Minibinder design against a GGDEF domain-containing protein from Bowmanella denitrificans

Target sequence: MPFGDKVLQGLAALLKTEIRQIDVLARIGGEEFALLMPNVGIQQARLGLERLRQALAGQGILVNNQRYAVTISIGAAQAGELPVESLLQKVDNLLYQAKHKGRNRVETDFAQG

Starting binder sequence: DEDDEEDEEEIDELIREKLSKYIVVIIFTDFDDGDDEEVKAISVRFQVDVDDDLAEVIAEFFKKIAKFFGFADKVEVFEDDDDVDDDD

Computed backbone of the complex, before any changes:
């Protein structure tokens, strides 16, 4: 049954309309996306990601002329000088925190600006 | 099956050099359907014209992401038609 695929396709479309054209988005798993954001600091990225989260939470996804409630949990970090695997572990840990603090959250390696 | 570990170190250094100021974001959909199909390959689609060397580094980084999370072993790169004139 492709209903879940239609929701994920709708989410991908929303993400593409909400991110900058210089951002690079890819679906990396059945329920996961990766996003690379150039030319932005972590504080401004967090604000943009929070806006994206809020847009989805408020609007949902339109499937078959009906809106379905769905939220996203986000982990984000500046790449910096870390070895690649350490960087990915850091982002994964932030995502884990978002999910375990109640989902529908943005967690970054800088908690406030 | 990683016969070229020295090439992996060079790729990691390129990622750090070229992408150190990028924000890396992982988004999990809080949608529990349980029946979703497994992703066979990660498709990377550039929406704007990207330098070939940078695009390659980005593709290699997505390969690292795929390997780290255990989803897929392949990354396919796609270019949008509006980023080159030769498709006219």
């Amino acid at each position: 049954m492709p209903f879940g695929d239609k929701v994920l396709q709708g989410l991908a479309a929303l993400l593409k309309t909400e991110i900058r054209q210089i951002d690079v988005l890819a679906r990396i798993g059945g329920e996961e996306f990766a996003l690379l954001m150039p030319n932005v600091g972590i504080q401004q990225a967090r604000l943009g990601l929070e806006r994206l989260r809020q847009a989805l939470a408020g609007q949902g996804i339109l499937v078959n002329n009906q809106r379905y409630a769905v939220t996203i949990s986000i982990g984000a970090a500046q790449a910096g000088e870390l070895p690649v695997e350490s960087l990915l572990q850091k982002v994964d840990n932030l995502l884990y925190q978002a999910k375990h603090k109640g989902r529908n959250r943005v967690e970054t390696d800088f908690a406030q600006g | 099956d990683e016969d070229d570990e020295e090439d992996e170190e060079e790729i990691d250094e390129l990622i750090r050099e070229k992408l150190s100021k990028y924000i890396v974001v992982i988004i999990f959909t809080d949608f529990d359907d349980g029946d979703d199909e497994e992703v066979k390959a990660i498709s990377v689609r550039f929406q704007v014209d990207v330098d070939d060397d940078l695009a390659e580094v980005i593709a290699e980084f997505f390969k690292k992401i795929a390997k780290f999370f255990g989803f897929a072993d392949k990354v396919e790169v796609f270019e949008d038609d509006d980023d080159v004139d030769d498709d006219d």

All structures and outcomes described here came from a model's predictions of the interface, and none was measured in a laboratory.

Trial 1 combined Y22H, I42V and F71M. Binder Y22, in a loop, lay against target L36, M37 and P38, while binder I42 and F71 both touched target I28, and F71 also met G29. Predicted affinity decreased. V42 and M71 kept their partners, but H22 packed only on L36 and A79. The smaller, more polar ring may have covered this patch less well, although no substitution was tested alone.

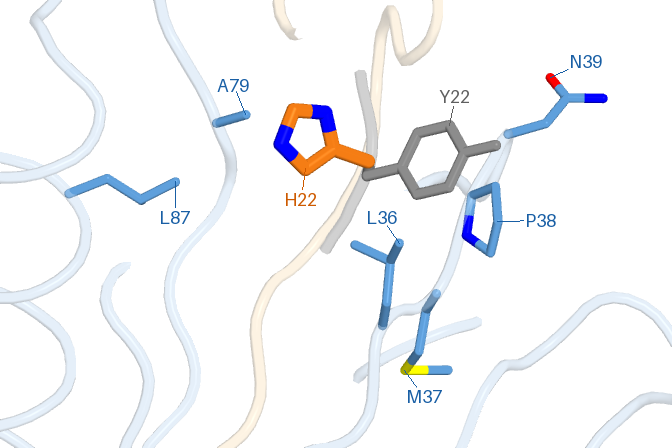
Y22H beside target L36, M37, P38 and A79, with the old side chain in gray, the new one in orange and target residues in blue. Only one of the repeated predictions is pictured each time, with dashes for its possible hydrogen bonds; the text counts only contacts that most of the models share.

Trial 2 made R16Q, Q47I and V48T. Binder R16, in the first helix, rested on target E81; binder Q47 grazed the target loop around Q21, and V48 packed on Q21 and I22. Predicted affinity was essentially unchanged, so the starting sequence remained the working design. Q16 hydrogen-bonded to the backbone of target L82, I47 met I19 and Q21, and T48 lost I22 but formed a backbone hydrogen bond with Q21. Gains and losses may have balanced.

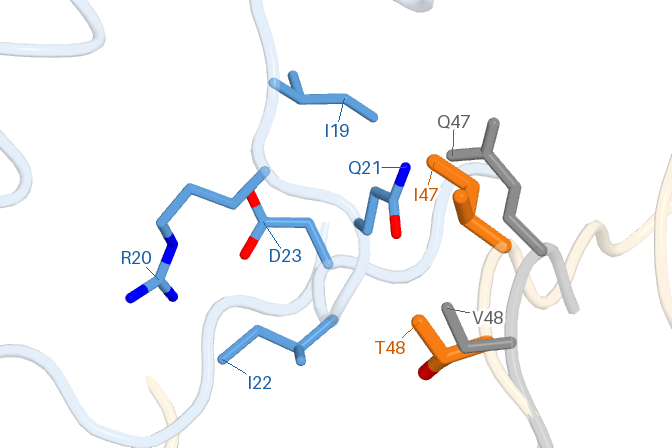
Q47I and V48T next to target I19, R20, Q21 and I22.

Trial 3 introduced D12N, V25R and D36S. Binder D12 touched target V84, and binder D36 sat near the like charge of target D5. V25, in the binder's first strand, was surrounded by target L35, M37, L49 and A76. The variant ranked lower. N12 added a hydrogen bond to target E85 and S36 removed the charge pairing, while R25 occupied the same nonpolar pocket and reached I74. Burying a charge there was the likeliest cost, though the substitutions were not separated.

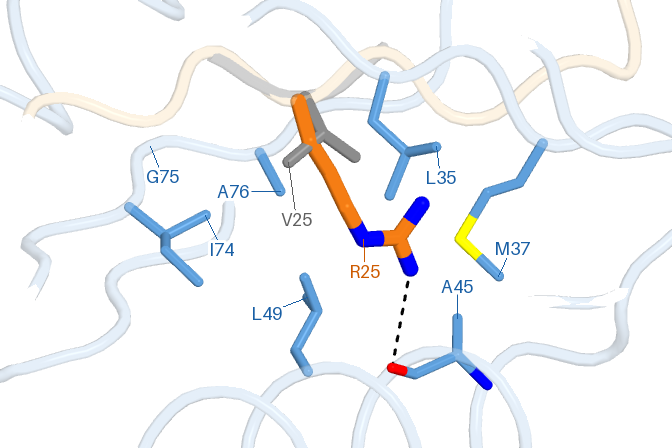
V25R among target L35, M37, L49, I74 and A76.

Trial 4 tested F71L, in a binder loop where the phenylalanine covered target I28 and G29. The substitution was predicted to be harmless, with no gain, and was not kept. Leucine touched the same residues, suggesting that this spot did not require an aromatic ring.

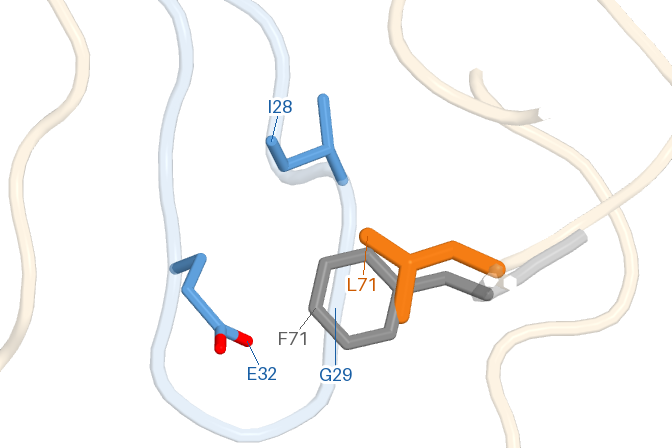
F71L near target I28, G29 and E32.

Trial 5 took R16Q alone, replacing the binder arginine that leaned on target E81. The ranking hardly moved. The glutamine again bonded to the backbone of target L82, apparently an even exchange for the arginine's contact.

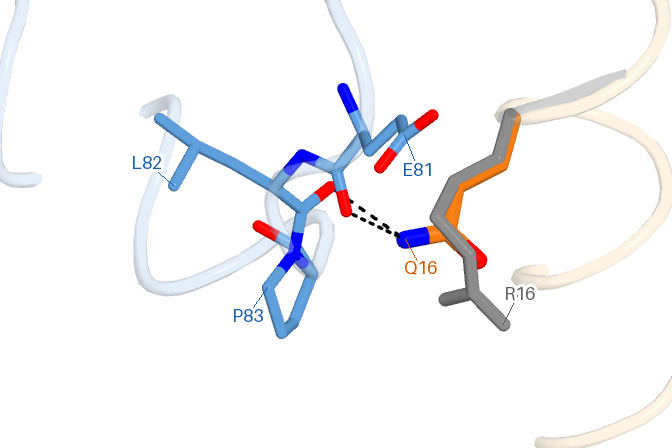
R16Q alongside target E81, L82 and P83.

Trial 6 brought together K21R, F28L and D33N. Binder K21 and D33 were loop residues on the fringe of the interface, whereas F28, in the first strand, packed on target E31, E32, L95 and K99. The variant was predicted to bind about as well as the working design and was set aside. R21 stayed peripheral, and N33 met target E31. L28 lost that contact but kept the others and its backbone pairing with S73, so leucine seemed to fill enough of the space.

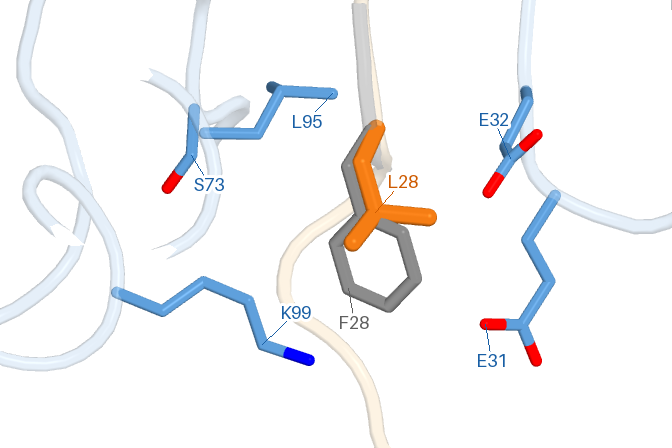
F28L with target E31, E32, S73, L95 and K99.

Trial 7 isolated K21R, where the binder lysine only brushed target M37, V40 and Q78. Predicted affinity stayed level. Arginine came near N39 as well but made no firm contact, as might be expected when one positive side chain replaces another at the rim.

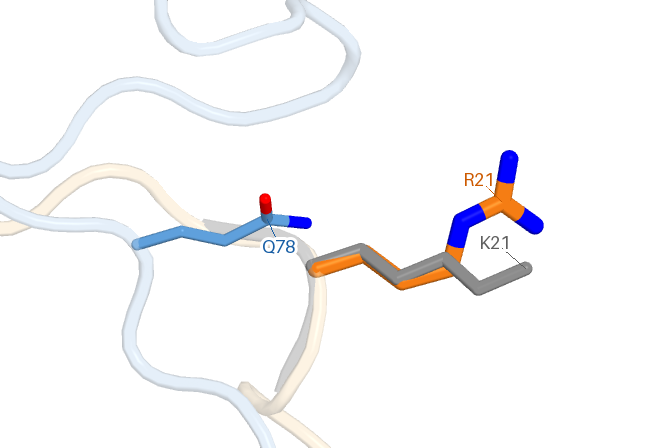
K21R near target Q78.

Trial 8 combined I26F, S43E and Q47R. Binder I26, in the first strand, packed on target I28, A34, V91 and L95. Binder S43, in the second strand, skimmed target L25 and A26, and Q47 lay loosely by the loop around target Q21. Predicted affinity increased, and this variant became the working design. F26 gave up I28 but extended to L88 and D92 on a target helix, keeping its backbone pairing with G75. R47 hydrogen-bonded to the backbone of target K16 and R20 and packed on Q21, while E43 remained marginal. Fuller packing and the new hydrogen bonds were both plausible contributors, but the credit could not be divided.

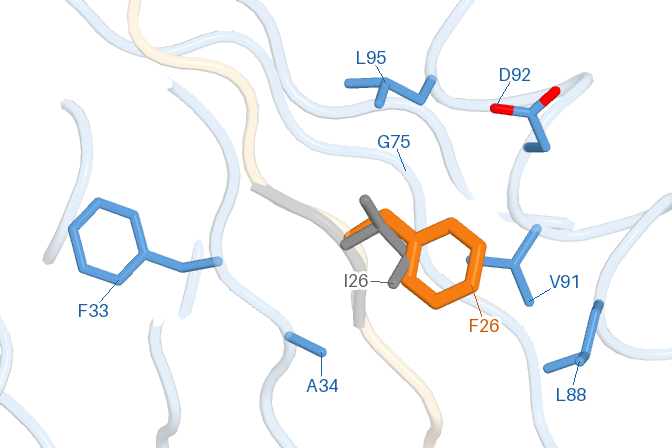
I26F among target A34, L88, V91, D92 and L95.

Trial 9 made Y22E, I23F and R47E. Binder Y22 covered target L36, M37 and P38; binder I23, in the first strand, fitted among G41, I42, A45, A77 and Q78; and R47 bonded to the backbone of K16 and R20. Predicted affinity was much lower. E22 lost M37, though it bonded to the backbone of N39. F23 left A77 and spread to M37, V40 and F110, and E47 kept only its packing on Q21. A charge on a nonpolar patch, a bulky ring and the lost arginine bonds could each have contributed.

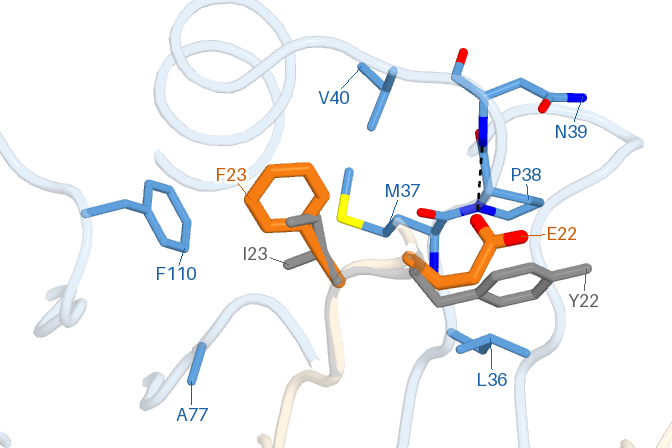
I23F and Y22E beside target L36, M37, P38, N39, V40, A77 and F110.

Trial 10 tested R47F, replacing the binder arginine that rested on target Q21 and bonded to the backbone of K16 and R20. The substitution was predicted to be harmful. Phenylalanine packed on target K16, Q21 and L25, and binder D80 gained a salt bridge to K16. Neither seemed to make up for hydrogen bonds that a phenyl ring cannot donate.

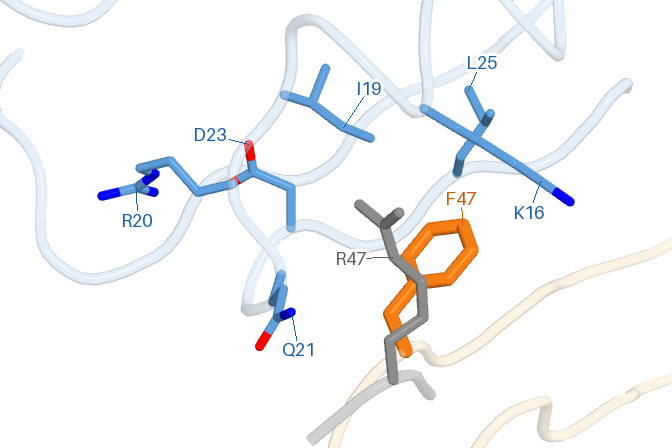
R47F by target K16, R20, Q21 and L25.

Trial 11 made D30E, just past the binder's first strand. The aspartate hydrogen-bonded to target T71 and S73 and to the backbone of I72, S73 and N104, and it packed on R103. The variant ranked about the same and was not adopted. Glutamate kept the backbone pairing with T71 and a bond to S73, and formed a salt bridge with R103. That charge pair may have offset the hydrogen bonds the longer side chain gave up.

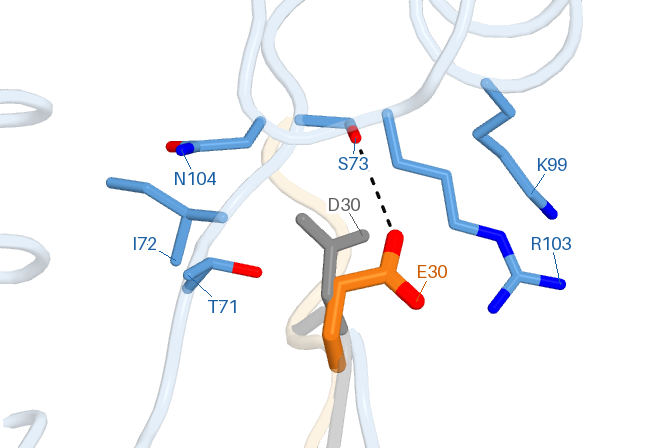
D30E with target T71, I72, S73, R103 and N104.

Trial 12 tried F31E, at a binder loop position packed against target F3, G4, V7 and V70. The variant was predicted to bind better and became the working design. The glutamate touched only F3, so its own contacts did not explain the gain. Nearby, binder I27 gained target L35 and binder T29 formed a new hydrogen bond to target E31, although T29 lost L8 and L11 and binder F26 lost L95. The strand may have settled differently once the ring was gone.

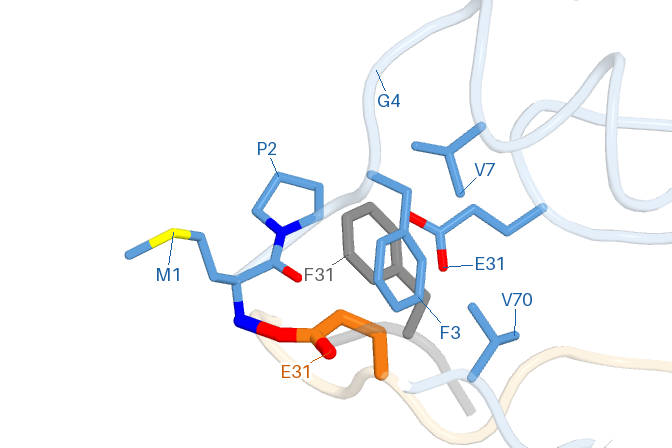
F31E near target F3, G4, V7 and V70.

Trial 13 tested E43L in the binder's second strand, where the glutamate made only glancing contact with target L25, A26 and R27. Predicted affinity was lower. Leucine was just as peripheral, leaving no clear local explanation. The effect may have been indirect, since binder I27 lost target L35 and binder T29 lost its new bond to target E31.

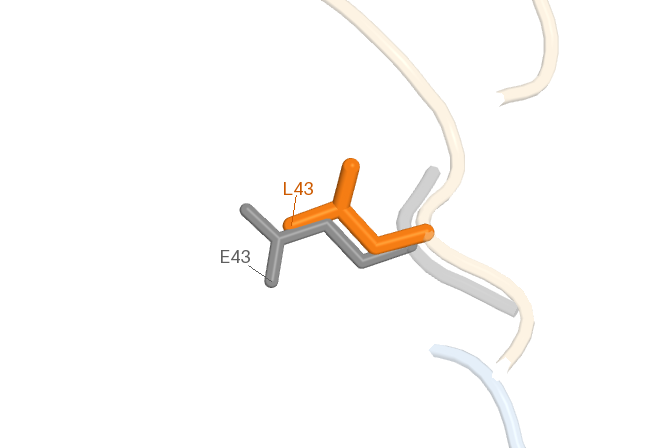
E43L, with no target residue close enough to be drawn.

Trial 14 made D12N alone, in the binder's first helix, where the aspartate now scarcely reached target V84. There was no appreciable change in predicted affinity, and the working design stood. Asparagine packed on V84, but neither that contact nor the loss of charge seemed to matter much.

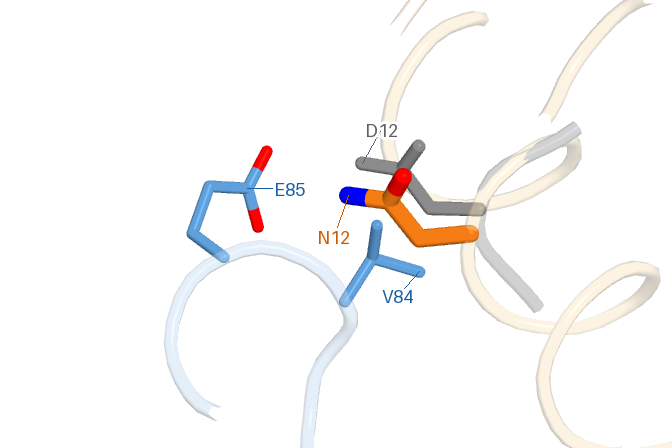
D12N beside target V84 and E85.

Trial 15 tried R47Y, at the binder arginine that bonded to the backbone of target K16 and R20 and touched Q21. The tyrosine variant ranked lower. Its ring packed on K16 and Q21, but its hydroxyl did not replace the hydrogen bonds. Together with R47F, this suggested that the exposed target backbone was better served by a long, flexible donor than by aromatic packing.

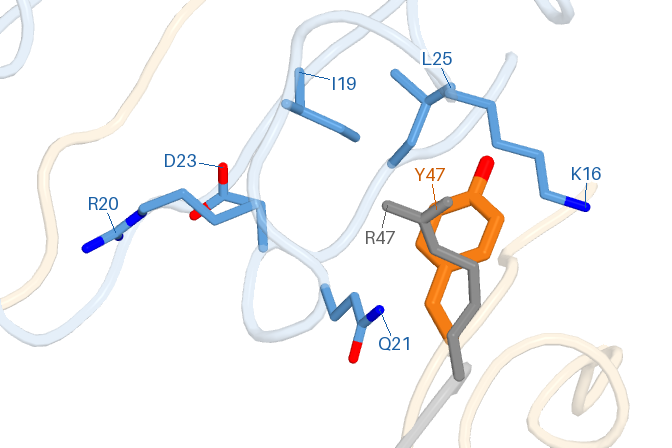
R47Y next to target K16, R20 and Q21.

Trial 16 introduced F68N in the binder's second helix, where the phenylalanine lay across target L88, Q89 and D92. The variant was predicted to bind worse. Asparagine reached only L88, and binder F26 lost its own contact with that leucine. The short, polar side chain probably left too much of the target helix uncovered.

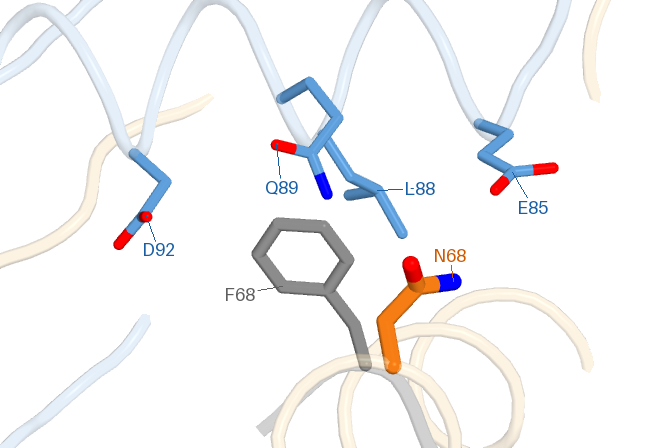
F68N facing target L88, Q89 and D92.

Trial 17 combined V48A, K64F and F69N. Binder V48 touched target Q21 and I22, and in the binder's second helix K64 met target V84 while F69 packed on I28 and D92. Predicted affinity decreased. A48 and F64 kept the same partners, whereas N69 exchanged its packing for a hydrogen bond to the backbone of I28. Losing the ring over I28 was a plausible cause, but it was not tested separately.

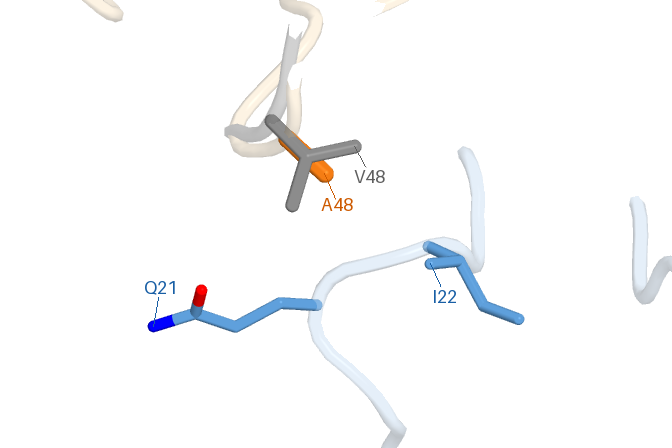
V48A beside target Q21 and I22.

The best design was the working design from trial 12, carrying I26F, F31E, S43E and Q47R. Its predicted affinity was far higher than that of the starting binder, and its interface was modelled with confidence.

Final binder sequence: DEDDEEDEEEIDELIREKLSKYIVVFIFTDEDDGDDEEVKAIEVRFRVDVDDDLAEVIAEFFKKIAKFFGFADKVEVFEDDDDVDDDD

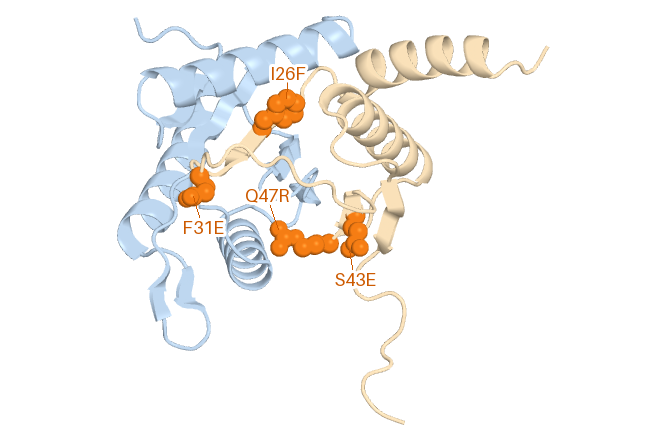
The final complex, with the target in pale blue, the binder in pale orange and the side chains that differ from the start as orange spheres.

Overall, the predictions favored a binder whose residues 22 to 30 paired backbone to backbone with the target and filled its nonpolar pockets. Y22, I23 and V25 were best left in place, and the higher-ranked designs carried F26 against target L88 and V91, though all of these were varied only in combinations. Binder F61, F62, I65, F68 and F69 covered the target surface around I28, L36 and L88; of these, only F68 was tested alone, and phenylalanine ranked above asparagine. Leucine was tolerated at binder positions 28 and 71, and either acidic residue at 30.

At the edges, the predictions favored arginine at binder position 47, bonding to the backbone of target K16 and R20, and glutamate at 31 and 43, for less evident reasons. Conservative changes at 12, 16 and 21 made little difference. The choices to avoid were aromatic rings at 47, leucine at 43, asparagine at 68 and, more tentatively, a charge at 22 or 25, histidine at 22, extra bulk at 23 and a small polar residue at 69.